Editing a minibinder against a phage gp6-like head-tail connector protein

The target was the phage gp6-like head-tail connector protein from Pseudorhodobacter turbinis.

Target sequence: MDMTQTTNLIQSAFSTPVSVSDLKMQLQLFGDSSYDLELATLLLTATDYVSKHIGKQISSSKFELNIPSFNINTFDTKNVDIISVKYYDEDNTLQTLDKAQYLVDSTSVHARILFSMPPIISKDFQNPICIQYYSEMKVVPQVIRHAILMVAAELFEVRTESTDAKARKAAITVDRLLASERRVEL

Starting binder: GLKMTGKELKKYIKETAKRQGKANAILLLAYLYKAIYGDDEPVEEAKKKEDEIEKMSDEEFQKYLKESFRKLFPEYATDDDDEFFNFPIGN

Predicted structure:
């Protein structure tokens, strides 16, 4: 059963799939660099908000997959950049698998890690194998990009106008726009 | 105004180091640079060095953070940067 493996978010990243240039185009601030730092921070905030709203990590984030066997080799996402593969050996000593001993196959909707010579692992741990990796939406749907820009623009305008109506309006629009991108929970 | 000052940026990076760790502070700096200038080389370098950065002593990190900040955002460098970046992380 899949209940023996775990995937944990270790670190939320600060990245955004949109640029300050994109946001300035939305705000009609062409050629004006005086707000660049503020706009960059608003984009980070907006990206985090949208990620939480849809239940998916948009930004490059660090994850940890803990598995019982090298036979379990499939990730729950397509985009995987392996940081390390660690395991407890027969002596319960933590070892790092050489990068030459594995590669990632991203040809299907779920990435797979392929091991050339899997080592012998501990019998004393439920999940003796720990794979750390980065994952992001490599191709970010335009609706998600638009939502990020809309949230960032509203945050910028709200700070200048301080209106509750604009903040509420942005939240309603984002919710309707992102309905199709939301992770399904059963 | 609404403009974030260089002092506010330095404070944000400092608080990120204290709350989220040394590597995260460098990544935040690099991602802000990427968002503004479109250059992802600092982000890729920081990801490669993540373990090295996290293992730095506070003194090593303070120097590395100051050098990274002044390299990426020289327009916000000030004479008091040595004092500002001399703060304990507490690991």
């Amino acid at each position: 059963m899949d209940m023996t493996q775990t995937t944990n978010l270790i670190q939320s990243a600060f990245s955004t799939p949109v640029s300050v240039s994109d946001l300035k185009m939305q705000l009609q601030l062409f050629g004006d660099s005086s707000y660049d730092l503020e706009l960059a921070t608003l984009l980070l905030t907006a990206t985090d908000y949208v990620s939480k709203h849809i239940g998916k990590q948009i930004s490059s984030s660090k994850f940890e997959l803990n598995i019982p066997s090298f036979n379990i080799n499939t990730f729950d996402t397509k985009n995987v950049d392996i940081i390390s593969v660690k395991y407890y050996d027969e002596d319960n000593t933590l070892q790092t698998l050489d990068k030459a001993q594995y590669l990632v196959d991203s040809t299907s909707v779920h990435a797979r890690i392929l091991f050339s010579m899997p080592p012998i692992i501990s019998k004393d741990f439920q999940n003796p194998i720990c794979i750390q990796y980065y994952s992001e939406m490599k191709v970010v749907p335009q609706v998600i990009r638009h939502a990020i820009l809309m949230v960032a623009a509203e945050l910028f305008e709200v700070r200048t106008e301080s209106t509750d109506a604009k903040a509420r309006k942005a939240a309603i629009t984002v919710d309707r726009l992102l309905a199709s991108e939301r992770r399904v929970e059963l | 105004g609404l403009k974030m000052t260089g002092k506010e940026l330095k404070k944000y990076i400092k608080e990120t180091a204290k709350r989220q760790g040394k590597a995260n502070a460098i990544l935040l700096l690099a991602y802000l640079y990427k968002a503004i200038y479109g250059d992802d080389e600092p982000v890729e370098e920081a990801k490669k060095k993540e373990d090295e950065i996290e293992k730095m002593s506070d003194e090593e990190f303070q120097k590395y953070l100051k050098e990274s900040f002044r390299k990426l955002f020289p327009e916000y460098a000030t004479d008091d940067d040595d004092e500002f970046f001399n703060f304990p992380i507490g690991n």

All structures and outcomes here are computed predictions, untested by experiment.

Design 1. Following Y12R, the binder was predicted to bind about as tightly as the incumbent, the starting design. In helix 1, Tyr12 had rested against target Thr41, which arginine only grazed. That aromatic contact seemed dispensable, and the incumbent stayed.

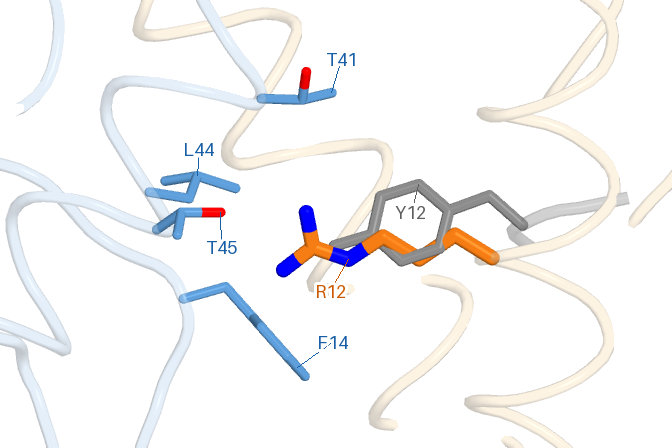
Y12R near target Thr41 and Leu44, with the old side chain gray, the new one orange and target residues blue. These views use one predicted model apiece and draw its polar contacts as dashes; only those that persist from model to model count as bonds in the text.

Design 2. The predicted effect of Y31H and I36L, both in helix 2, was a large reduction in binding. Histidine kept tyrosine's contacts with target Phe14 and Ser15, while leucine held target Asp36 and Ala40 but lost Leu37. Isoleucine's branching may fit that patch better, though neither edit was tested alone.

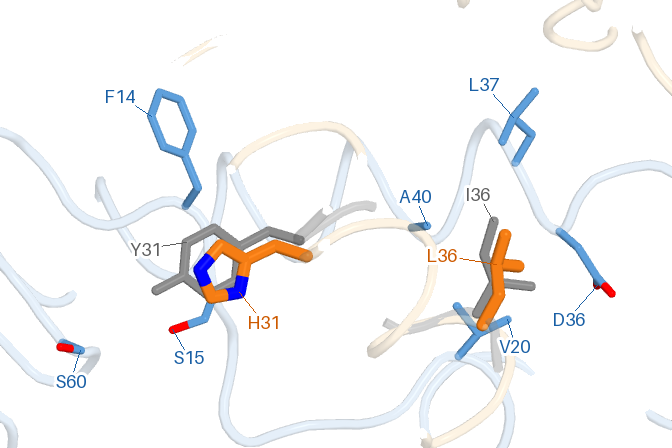
I36L and Y31H with target Phe14, Ser15, Asp36, Leu37 and Ala40.

Design 3. The Q20W, K47I mutant was expected to bind less avidly than the incumbent. Isoleucine in helix 3 lost Lys47's hydrogen bond to target Ser60 and its packing on Tyr134, while tryptophan in helix 1 found no steady partner. The backbone hydrogen bond from binder Ala35 to target Val20 also disappeared.

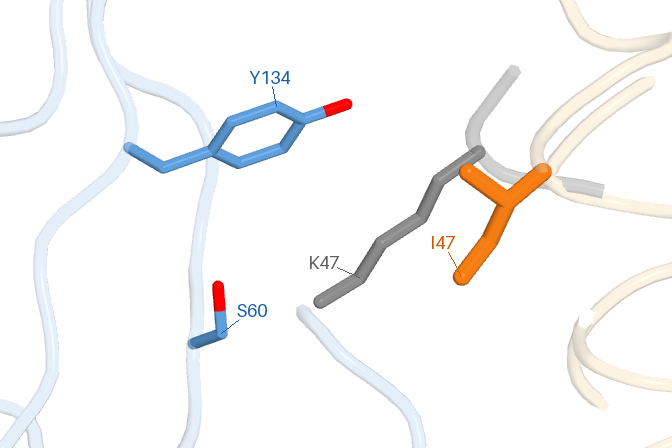
K47I with target Ser60 and Tyr134.

Design 4. Following L2K, L32I and K48E, the binder was predicted to bind more tightly, and it became the incumbent. Lys2, in the N-terminal loop, kept target Arg159 but lost Thr160. Ile32 in helix 2 only brushed target Ala40, Thr41 and Leu44, where leucine had packed, and neither residue at position 48 made steady contact. These contacts did not explain the gain.

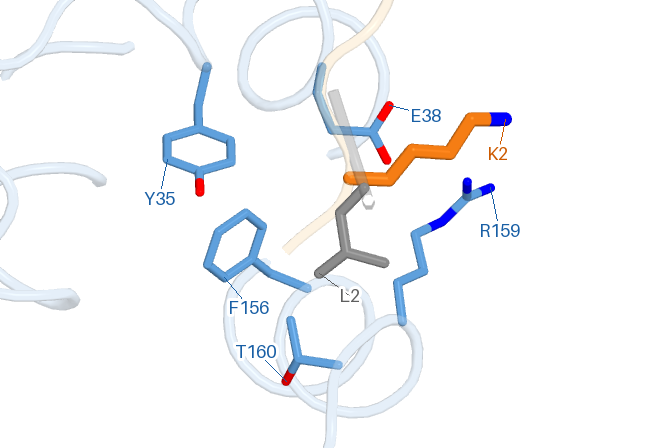
L2K with target Arg159 and Thr160.

Design 5. The computed effect of L27P and K47E on binding was a reduction. Glu47 still lay against target Tyr134 but lost the hydrogen bond to Ser60, and binder Ala35 again let go of target Val20. Proline may also have distorted helix 2, since it lacks the backbone NH that helical hydrogen bonding uses.

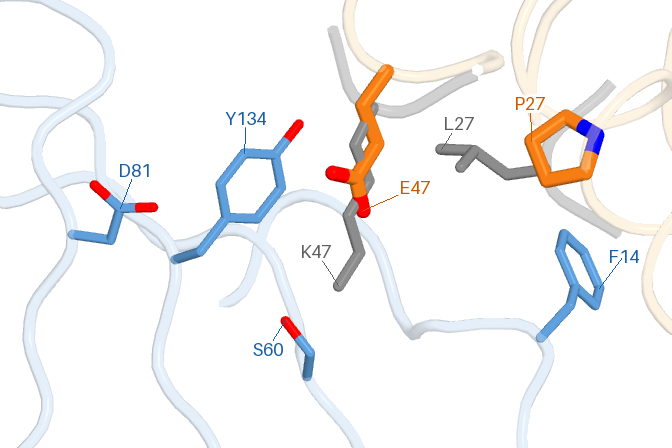
K47E and L27P with target Phe14, Ser60, Asp81 and Tyr134.

Design 6. The I36V, K47L mutant was expected to bind far less avidly than the incumbent. The shorter valine retained target Asp36 but no longer reached Leu37 or Ala40, and Leu47 had no stable contact. New packing by binder Tyr31 on target Thr16 and Leu44 apparently could not compensate.

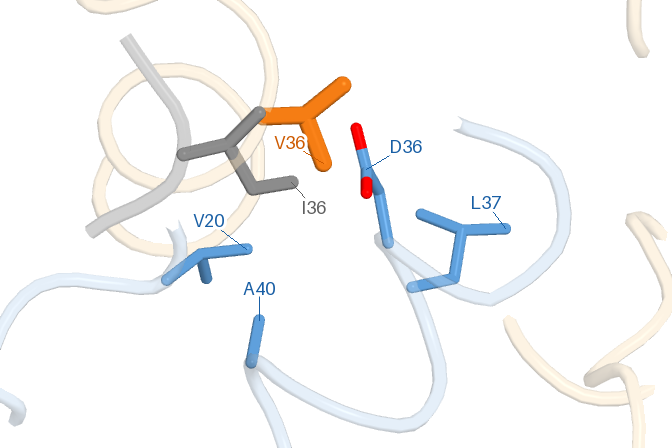
I36V with target Val20, Asp36, Leu37 and Ala40.

Design 7. Following K2L and K47R, the binder was predicted to bind about as tightly as the incumbent, which stayed. Leu2 regained target Thr160, while Arg47 exchanged the hydrogen bond to target Ser60 for a salt bridge with Asp81 and kept Tyr134. A long, positive side chain may have been what position 47 needed.

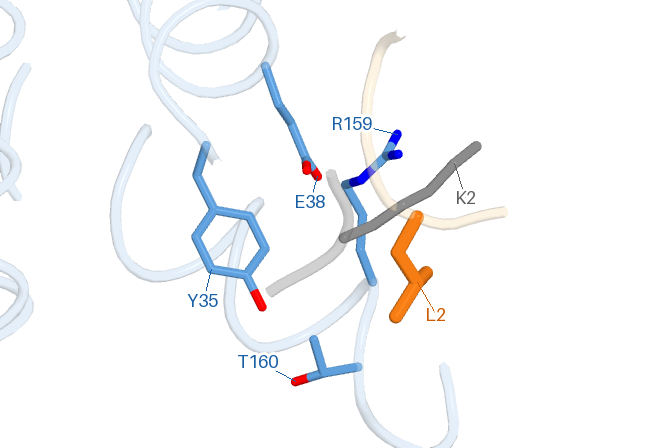
K2L with target Arg159 and Thr160.

Design 8. The predicted effect of E50L on binding was an improvement, making this the incumbent. In helix 3, Glu50 had formed a salt bridge with target Lys62 and a hydrogen bond with Tyr134. Leucine instead packed on target Asp81, Ile82, Ile83 and Tyr134, suggesting that this strand surface favored nonpolar packing over an ion pair. Binder Asn24 and Leu27 now engaged target Tyr134, while Lys47 left it and Ser60.

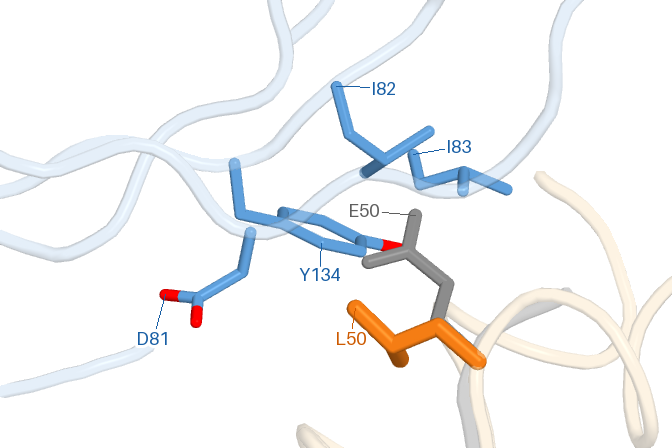
E50L with target Asp81, Ile82, Ile83 and Tyr134, the old binder laid onto the new pose.

Design 9. The A23L, L28V, K47Q mutant was expected to bind less avidly than the incumbent. Lys47 had by now formed salt bridges with target Asp81 and Glu136, which neutral glutamine could not replace. The two helix 2 edits changed their own contacts little, but binder Asn24 and Leu27 lost their hold on target Tyr134.

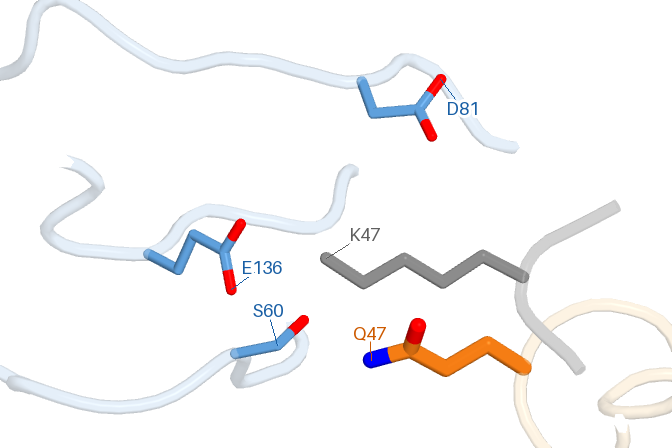
K47Q with target Ser60, Asp81 and Glu136.

Design 10. Following Y31H and D51Y, the binder was predicted to bind more tightly, and both edits were carried forward. His31 kept target Phe14 and Ser15 but gave up Ser60 and Glu136. In helix 3, Tyr51 replaced a salt bridge to target Lys99 with packing on Asp98 and Lys99, while binder Glu52 took over the ion pair. Gaining a ring without losing that charge pairing may have helped, although neither edit was isolated.

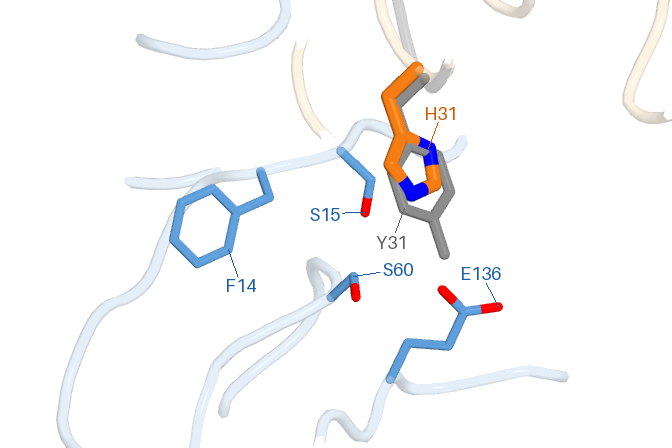
Y31H with target Phe14, Ser15, Ser60 and Glu136.

Design 11. The computed effect of T5I and K47I on binding was a large reduction. Loop position 5 only skimmed target Leu37 with either residue. Ile47 still touched target Asp81 but lost the salt bridges to it and Glu136, so the missing charge was the likelier cause.

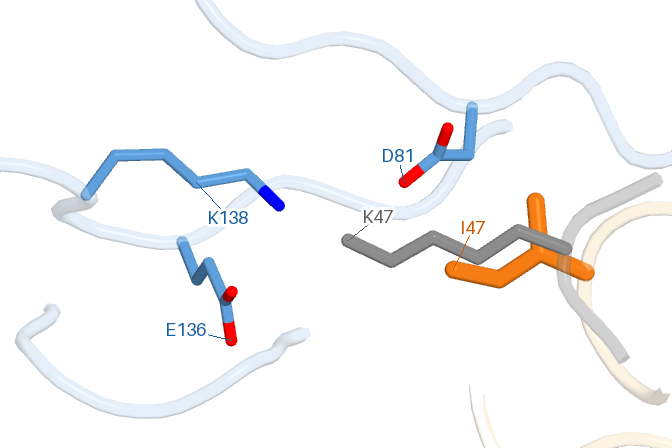
K47I with target Asp81, Glu136 and Lys138.

Design 12. The L50H mutant was expected to bind less avidly than the incumbent. Histidine kept target Ile83, traded Asp81 for Lys62 and hydrogen-bonded to Tyr134, while binder Ala23 lost its packing on that tyrosine and Asn24 its hydrogen bonds to it. As with glutamate, a polar residue here seemed to compete with helix 2 for target Tyr134.

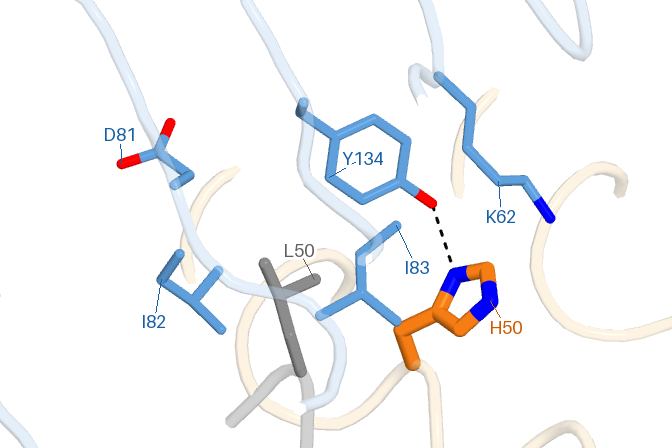
L50H with target Lys62, Asp81, Ile83 and Tyr134.

Design 13. Following I36G, K47D and L50I, the binder was predicted to bind far less tightly. It could not be placed reliably, so its contacts were unknown. Glycine removed the side chain that had covered target Leu37 and Ala40, aspartate put an acid where lysine had faced acids, and isoleucine reshaped position 50. Any of these could have contributed.

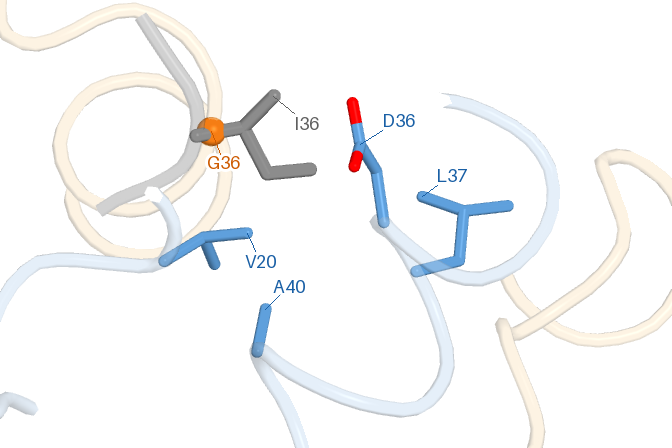
I36G with target Asp36, Leu37 and Ala40, the variant laid onto the earlier design's pose.

Design 14. The predicted effect of K7S, N24P and H31L on binding was a large reduction, with no trustworthy binding arrangement. Lys7 had lacked a steady partner, and His31 had lain against target Phe14 and Ser15. Asn24 had hydrogen-bonded to target Gln11, Lys62 and Tyr134, a network proline could not reproduce, making N24P the leading suspect.

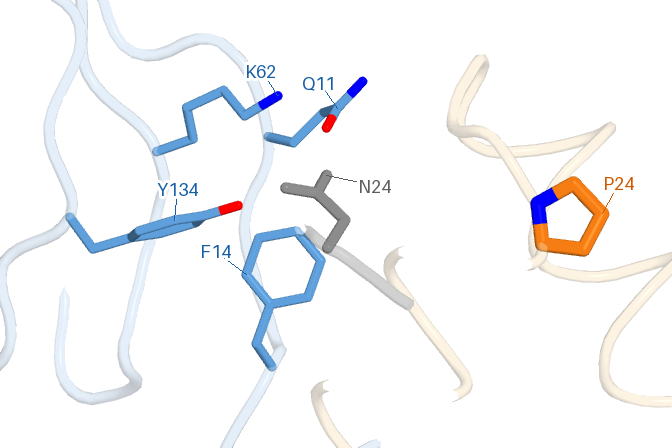
N24P with target Gln11, Phe14, Lys62 and Tyr134, the variant laid onto the earlier design's pose.

Design 15. The L27F, Y51F mutant was expected to bind less avidly than the incumbent. Phe27 packed on target Tyr134 as leucine had, and Phe51 kept target Lys99 but shifted from Asp98 to Thr96. These modest changes left open whether the added bulk or the missing hydroxyl mattered.

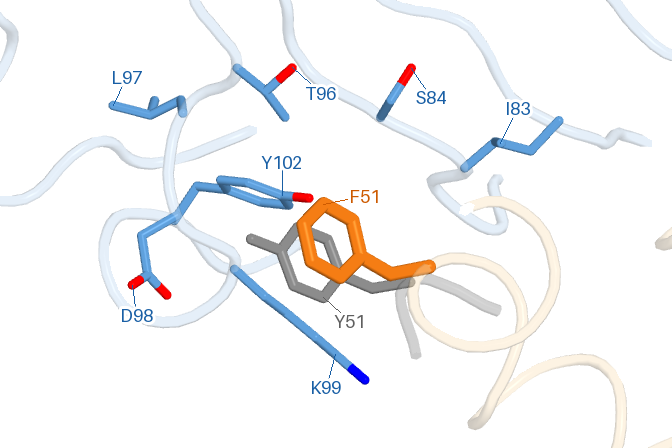
Y51F with target Thr96, Asp98 and Lys99.

Design 16. Following M4Y, I32W and K47Y, the binder was predicted to bind far less tightly, and its placement was uncertain. Met4 had nestled against target Leu37, Glu38 and Thr41, and Ile32 against target Leu44. Large rings may have crowded those helical sites, and Tyr47 lacked lysine's charge.

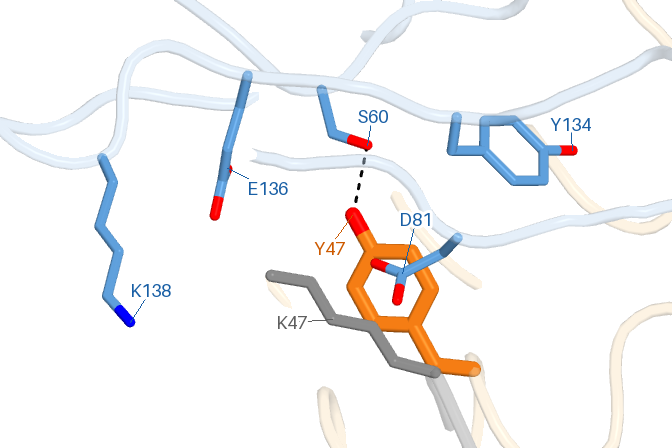
K47Y with target Asp81, Tyr134 and Glu136.

Design 17. The computed effect of L28Q, Y51E and E52K on binding was a large reduction. Glu51 hydrogen-bonded to the backbone of target Lys99 but lost Asp98, and reversing the charge at position 52 removed the salt bridge to target Lys99. Leu28 had only a marginal target contact, though glutamine there might have weakened the binder's own packing.

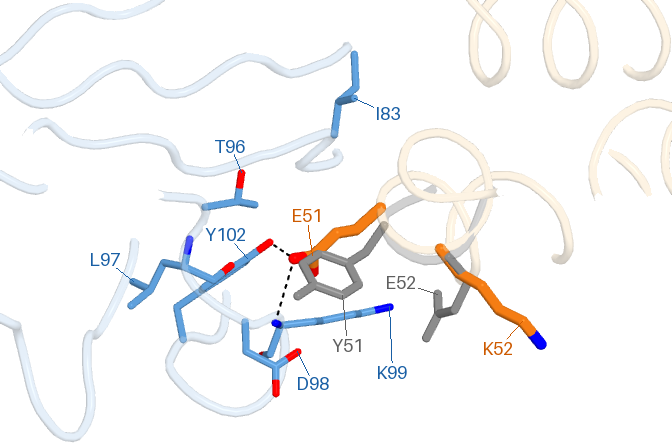
Y51E and E52K with target Thr96, Asp98 and Lys99.

The best overall was design 10, which carried L2K, Y31H, L32I, K48E, E50L and D51Y. It had a confidently modelled interface and was predicted to bind far better than the start.

Final binder: GKKMTGKELKKYIKETAKRQGKANAILLLAHIYKAIYGDDEPVEEAKEKLYEIEKMSDEEFQKYLKESFRKLFPEYATDDDDEFFNFPIGN

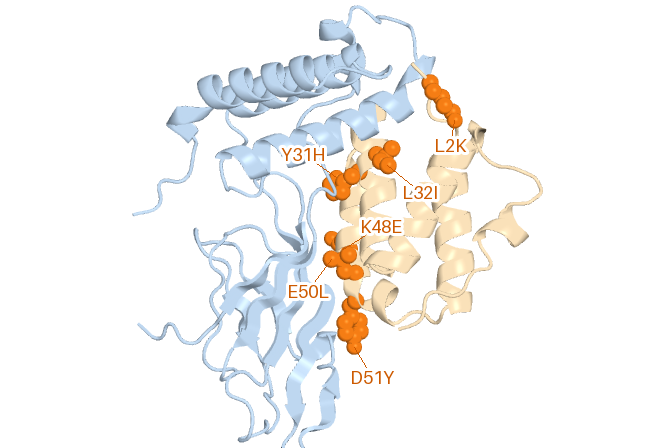
The final complex, with the target pale blue, the binder pale orange and side chains that differ from the start as orange spheres.

The predictions favored a binder that surrounded target Tyr134, with leucine at position 50 also reaching target Ile83, Ala23 and Leu27 packing alongside, and Asn24 supplying hydrogen bonds. They favored a positive side chain at position 47, facing target Asp81 and Glu136, and Tyr51 with acidic Glu52 at target Lys99. On the target's helical surface, binder Met4, Ile32 and Ile36 provided medium-sized nonpolar side chains, while His31 covered target Phe14 and Ser15.

The predictions argued against a polar residue at binder position 50, the clearest lesson because it came from single edits. Evidence from combined edits also suggested avoiding neutral or acidic residues at 47, replacements for Ile36, lysine at 52, prolines in helix 2 and bulky rings at 4 and 32.